# Fitting a minibinder to a Streptomyces DUF2690 protein

Let's begin with the surface our binder covers. It is mostly a face of beta strands, where methionine, isoleucine and cysteine lie among polar and charged side chains, with loops around the edges. It belongs to a DUF2690 domain-containing protein from Streptomyces.

Here is the target: MEPTATVCAQDATTAYTGRGYGVLVELRYSARCHAAWARMSGTSPGDRIMLTVQYDEENSQEYRQQTGKTAHTPMAHVDSLTGVQACAIVEGRGTVCATTQATSATTRP

And here is the starting minibinder, 73 residues long: MEIDFDNLSEEEIRRGLLEIYADAYFFNNPAAKKMARRLQRTLNTAAGRRRARRFLRKMWRYFERKFQQQKKQ

Predicted starting complex, target first:
Amino acid sequence: MEPTATVCAQDATTAYTGRGYGVLVELRYSARCHAAWARMSGTSPGDRIMLTVQYDEENSQEYRQQTGKTAHTPMAHVDSLTGVQACAIVEGRGTVCATTQATSATTRP
Amino acid sequence: MEIDFDNLSEEEIRRGLLEIYADAYFFNNPAAKKMARRLQRTLNTAAGRRRARRFLRKMWRYFERKFQQQKKQ
Repeated sequence: MEPTATVCAQDATTAYTGRGYGVLVELRYSARCHAAWARMSGTSPGDRIMLTVQYDEENSQEYRQQTGKTAHTPMAHVDSLTGVQACAIVEGRGTVCATTQATSATTRP
Repeated sequence: MEIDFDNLSEEEIRRGLLEIYADAYFFNNPAAKKMARRLQRTLNTAAGRRRARRFLRKMWRYFERKFQQQKKQ
């Protein structure tokens, strides 16, 4: 299910962020809907966004960006973010994962 | 690019294991994926952190080559 077409996107927050290779990755979560998805920005066609659910790998989602500078995965139904990860695969360069808790102030130097 | 794997902090190790898990998932390497997930549970001990650092060194080189192969396209 596309996250932007549902009420779930209305209450969603970014739980974690990650930066690398000039891109931003976000783990998005809707507590109301028990749903998570991954979003990336600053990216290019060919880059991939992944939402992995380590305890239920069949529930993992992915999408290869086709156009523009952003992309997101479909939603996955999850009861919590334990074992859930958002990562961008930046083609030809490497991987960045959302590991920094997304509060108003980052804890990173 | 040279990374000093012997001096990675616990948080750096955890971040690296998450990246290797994603790489292993993407490149369809079930053994690396399973090990990355297992090692995440061992970081509370010095021995576990040492094993994870060695694993990260090996897998980082492996997946760096995989990403370089993508550039040939």

Nothing here is measured at the bench: structures and binding effects alike are computed predictions.

The binder lays its first helix across the strands. Its second helix meets target Q54 and E57, and its third reaches the turn around target G92. A script picks the mutations and applies them to the best design so far, which I'll call the working design.

## The first helix and the binder's outskirts

We start with Q68K, in the third helix, where the glutamine has no lasting contact with the target. The mutation is predicted to be neutral. Lysine finds no partner either, which probably explains it, and we keep the starting sequence.

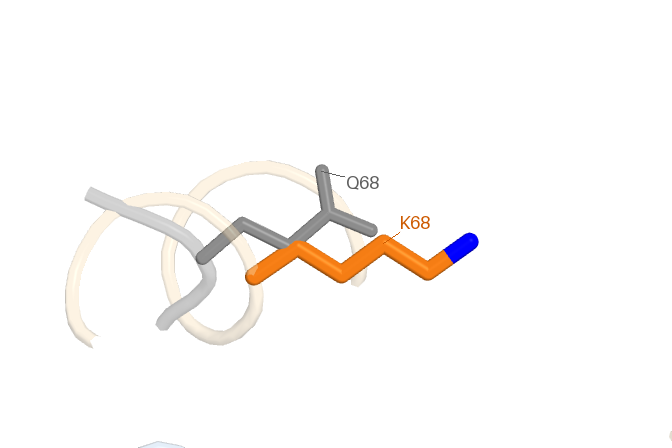
Q68K has no target residue near enough to draw; in the close-ups, old side chains are gray, new ones orange and target residues blue. The close-ups each come from a single predicted structure, whose polar contacts are dashed; the text follows the consensus of the predictions, so the two can differ.

Next comes D23E, in the first helix, where aspartate hydrogen-bonds to target T95. The predicted effect is positive, and this becomes the working design. Glutamate keeps the bond and also rests against T95, so its extra methylene seems to improve the fit without changing the charge.

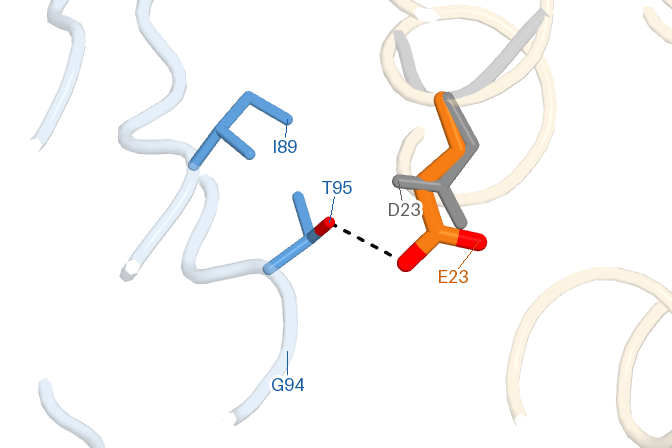
D23E beside target I89, G94 and T95.

M1Q changes the binder's first residue, which sits in a loop without a steady target partner. It underperforms badly in silico and is dropped. Glutamine is equally unengaged, yet the binder shifts, losing contacts at target T95 and E57 while gaining others at Y16 and G83. Nothing local explains that movement.

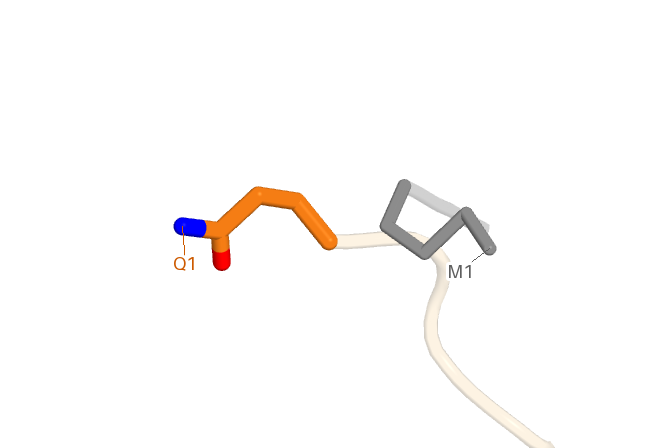
M1Q, with the old binder laid onto the new pose and no target residue in range.

## Across the strands and toward the target's tail

Now take Y25R+Q68K. The tyrosine, in the first helix, lies against target M50, T52 and S60, while the glutamine has no regular partner. The pair is predicted to be beneficial, and both mutations stay. Arginine holds on to M50 and hydrogen-bonds to T52, although binder K33 and R37 lose interactions with target E57. Since Q68K alone was neutral, the credit probably goes to arginine, whose long stem and polar tip suit this mixed patch.

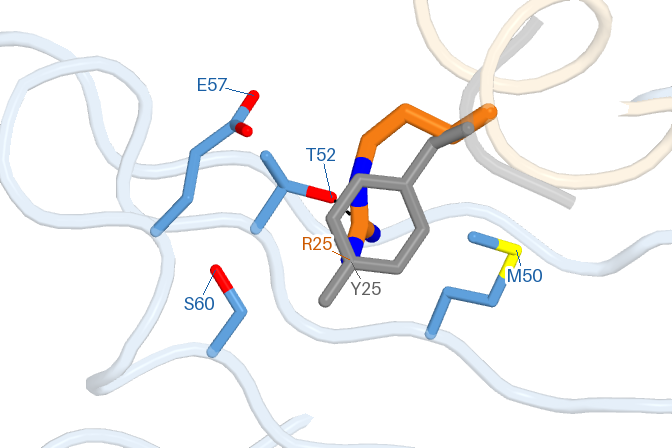
Y25R among target M50, T52, E57 and S60.

With M1L we return to the unengaged methionine at the binder's start. The prediction is essentially unchanged, so methionine stays. Leucine makes no lasting contact, and some contacts with target S104 and A105, in the tail of the chain, disappear at no apparent cost.

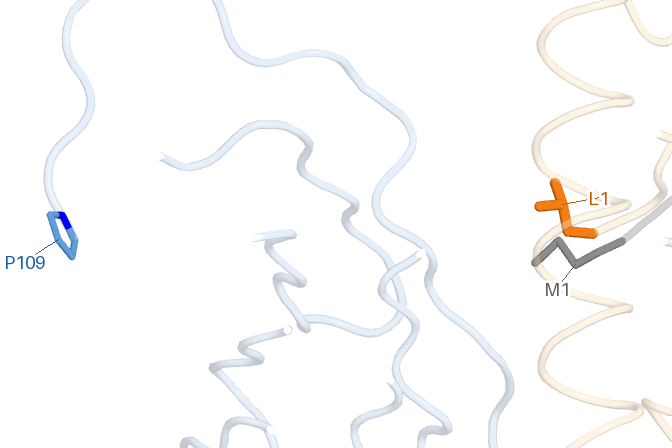
M1L near target P109.

What about R15A+F63K? Binder R15, in the first helix, leans on target T99 and S104, and F63, in the third, only grazes target R108. The predicted effect is strongly negative, and we discard the pair. The binder can no longer be placed reliably. Alanine may remove a useful contact, or lysine may disturb packing between the helices; we can't separate the two.

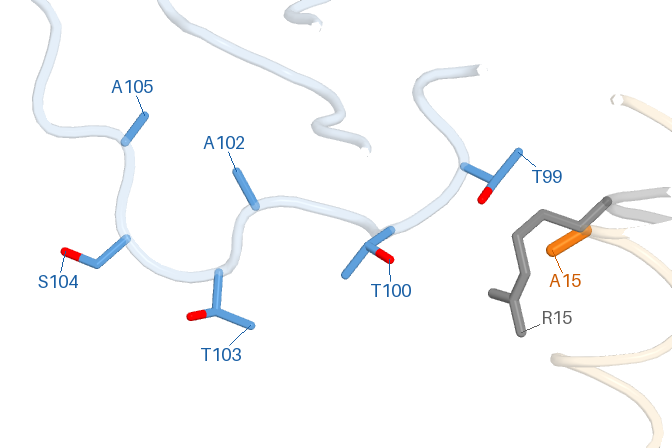
R15A beside target T99, T100 and A102 through A105.

E23L+F26W changes the glutamate that bonds to target T95 and now pairs with R108, along with a first-helix phenylalanine resting on target R48 and I89. This design is predicted to be highly deleterious and is set aside. Leucine touches T95 and C97, tryptophan adds target M50 and E62, and the pose moves. Lost polar bonds or the bulkier ring could be responsible. Notice that touching more residues need not help.

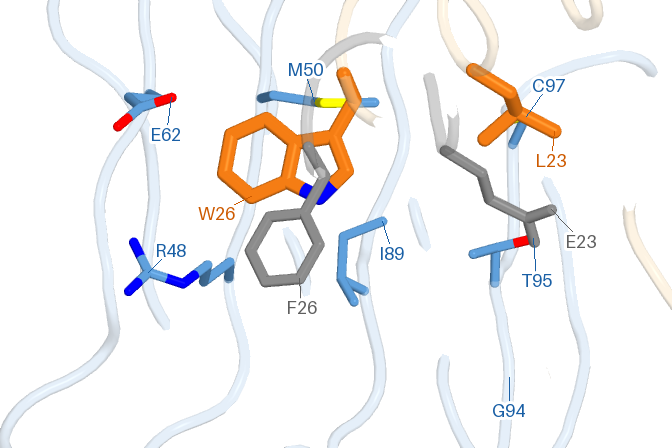
E23L+F26W with target R48, M50, E62, I89, T95 and C97.

In L18V+R25G, the first-helix leucine sits against target Q85, with a backbone hydrogen bond to it, and the arginine engages target M50 and T52. The pair underperforms by a wide margin in silico, so neither is kept. No trustworthy pose emerges. Glycine removes a side chain, and both replacements are poorer helix formers, so either could contribute.

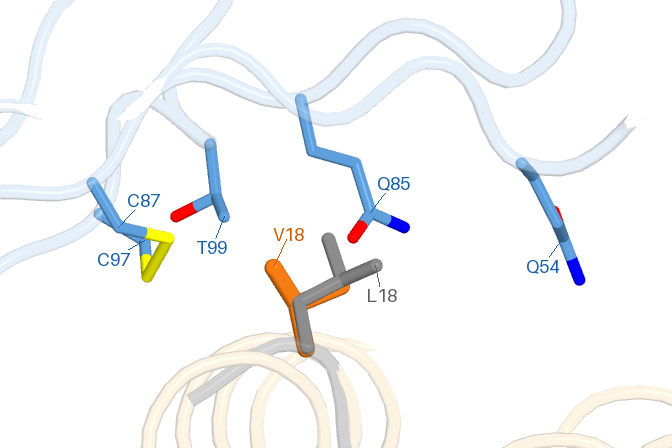
L18V among target Q54, Q85, C87, C97 and T99.

Then we have E19R+T42G. The glutamate, in the first helix, lies on target T95 and C97 and hydrogen-bonds to S104 and T106; the threonine, in the second, has no steady partner. This design outperforms the working design in silico and replaces it. Arginine keeps T95 and C97, while the binder shifts, giving up tail contacts and bringing its R15 to target Y16 and Q85. The new seating may be the advantage, though neither mutation is tested alone.

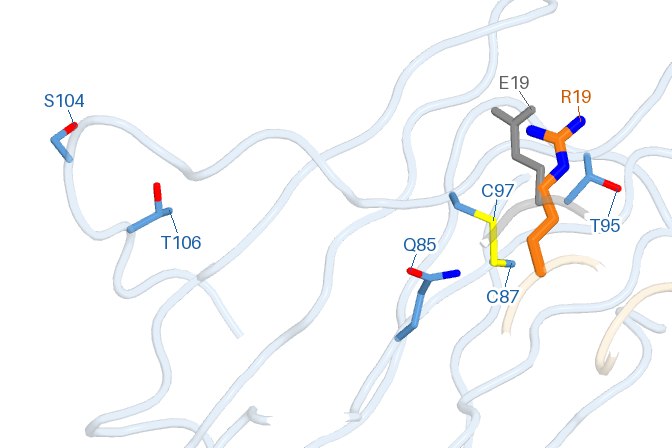
E19R with target Q85, C87, T95, C97, S104 and T106.

## Around target I89 and the G92 turn

Consider F26Y+Q70L. The phenylalanine covers target R48 and I89, and the third-helix glutamine touches target E91 and G92, hydrogen-bonding to the G92 backbone. Together they are predicted to be neutral, and we take neither. Tyrosine keeps the ring's partners, while leucine loses the bond and merely brushes G92. The mutations may each be harmless, or they may cancel.

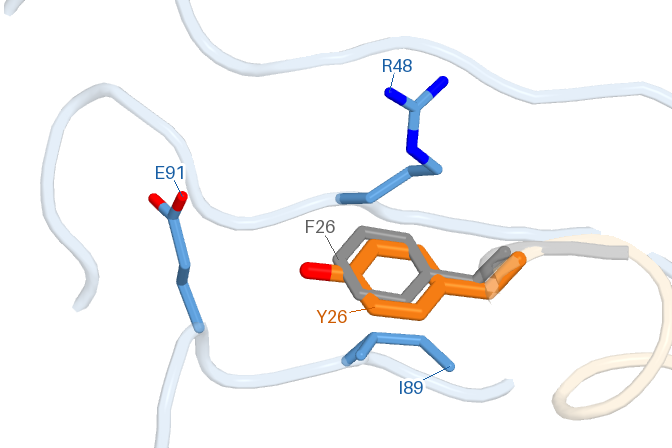
F26Y beside target R48, I89 and E91.

E64D shortens a third-helix side chain with no persistent target contact. It makes no real difference in silico, and the working design stands. Aspartate is just as unengaged, presumably the reason.

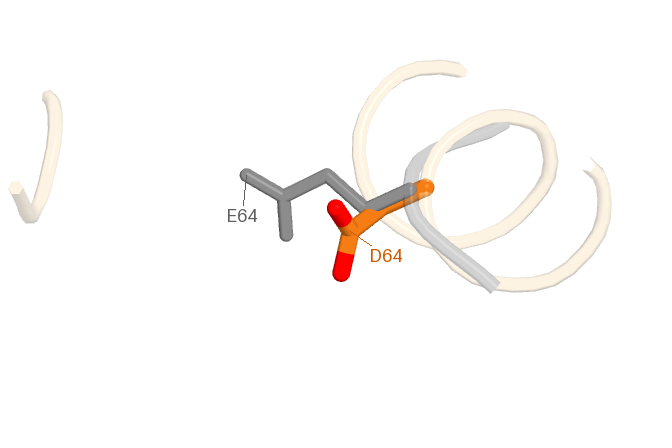
E64D, with no target residue close enough to show.

E23Q+F26L alters the glutamate bonded to target T95 and the ring on target R48 and I89. Here the predicted effect is large and negative, so the pair goes no further. Glutamine scarcely reaches T95, and leucine retains I89 but loses R48. Either loss could matter, as could binder A22 leaving target M50.

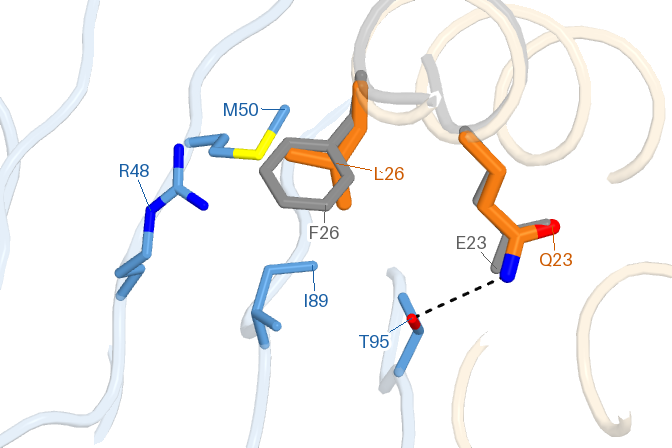
E23Q+F26L with target R48, M50, I89 and T95, the old binder laid onto the new pose.

Now F26Y comes by itself, again at the ring on target R48 and I89. It is predicted to be beneficial, and we carry it forward. The partners are the same, so contacts don't explain the gain, though a hydroxyl may suit the polar surroundings. The comparison also suggests that Q70L offset this benefit earlier, perhaps by giving up the bond to target G92.

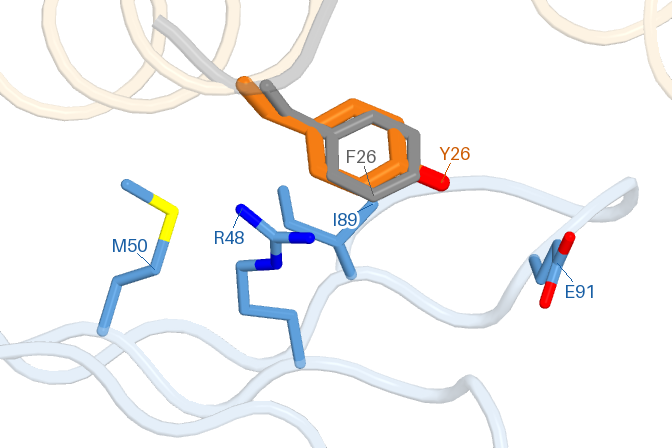
F26Y with target R48, M50, I89 and E91.

## The strand face and the Y55 loop

In R19H+R41Q, the first arginine lies across target T95 and C97, and the other, in the second helix, rests on target Y55. The design underperforms in silico, and both arginines stay. Histidine keeps the same partners, but glutamine lets go of Y55, and binder R25 loses a salt bridge to target E62. Those losses are plausible causes, although we can't clear histidine.

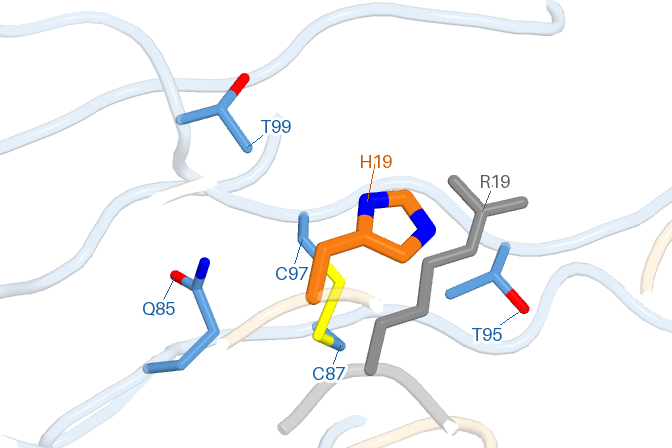
R19H among target Q85, C87, T95, C97 and T99.

E23D restores the starting residue where glutamate both bonds to and presses against target T95. The mutation is predicted to be strongly deleterious and is not kept. Aspartate preserves the hydrogen bond but loses the packing, and binder Q40 parts from target Y55. With charge unchanged, reach looks like the important property.

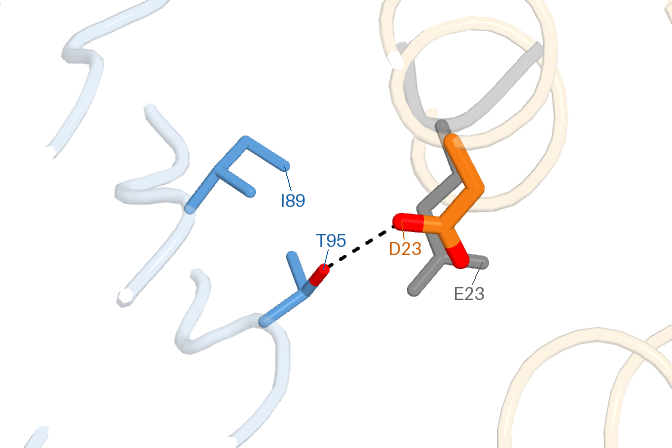
E23D beside target I89 and T95.

E23G puts glycine in place of that same glutamate on target T95. The predicted effect is sharply negative, so glutamate remains. The contact vanishes and the binder shifts, with its R19 also leaving T95. Losing the side chain and loosening the helix probably both contribute.

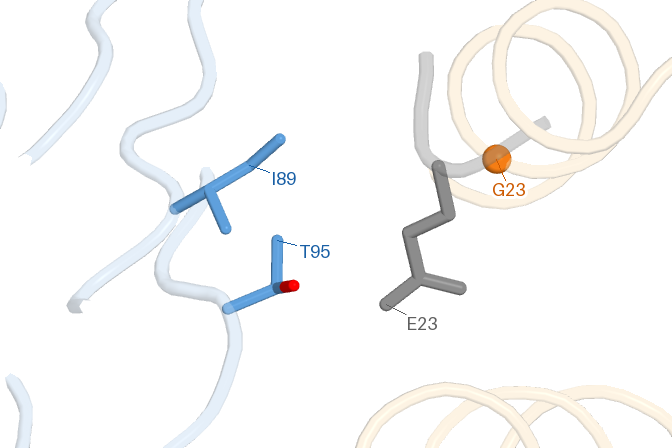
E23G beside target I89 and T95.

Y26E+R41L replaces the tyrosine on target R48 and I89 and the arginine on target Y55. In silico it underperforms severely, and we leave it behind. There is no dependable pose to inspect. You might expect glutamate to pair with R48, but it would cover I89 poorly, and the change facing Y55 may also cost something.

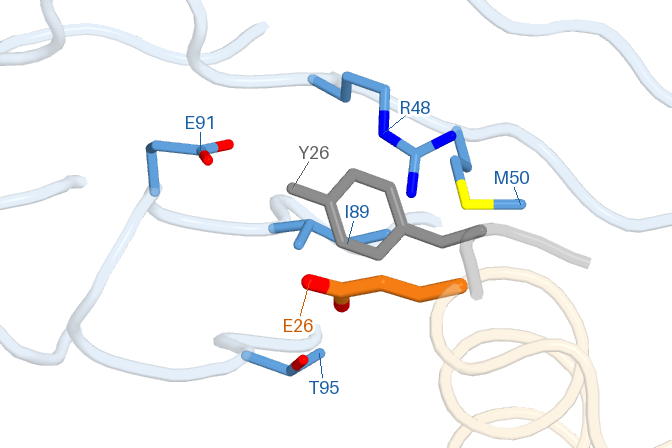
Y26E with target R48, M50, I89, E91 and T95.

## The interface as a whole

The best design carries E19R+D23E+Y25R+F26Y+T42G+Q68K and far outperforms the start in silico, with a confidently predicted interface.

Its sequence is: MEIDFDNLSEEEIRRGLLRIYAEARYFNNPAAKKMARRLQRGLNTAAGRRRARRFLRKMWRYFERKFKQQKKQ

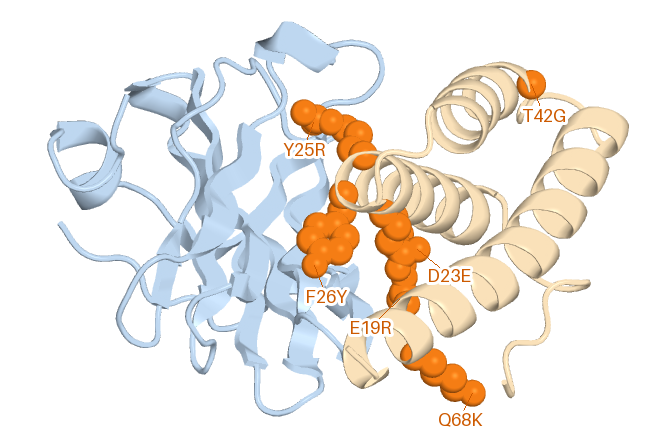
The final complex, with the target pale blue, the binder pale orange and side chains that differ from the start as orange spheres.

So what does this target want? The predictions favor a first helix that lays long side chains across the strands. The clearest case is binder position 23, where glutamate both bonds to and rests on target T95. At 26 they favor tyrosine over target R48 and I89, and at 25 apparently arginine, which ends up on target M50 with salt bridges to E57 and E62. Binder R15 and L18 cover target Q85, and R19 covers T95 and C97, though the evidence for these comes from paired mutations.

Around that core, the favored design keeps binder Q40 and R41 against target Y55, and F67 and a hydrogen-bonding Q70 by the target's G92 turn. Contacts with the target's tail appear dispensable. The predictions argue against shortening position 23 and, less directly, against stripping side chains from the first helix or giving up the ring at 26. They also urge care away from the interface, where even a mutation at the binder's first residue can move the modelled pose.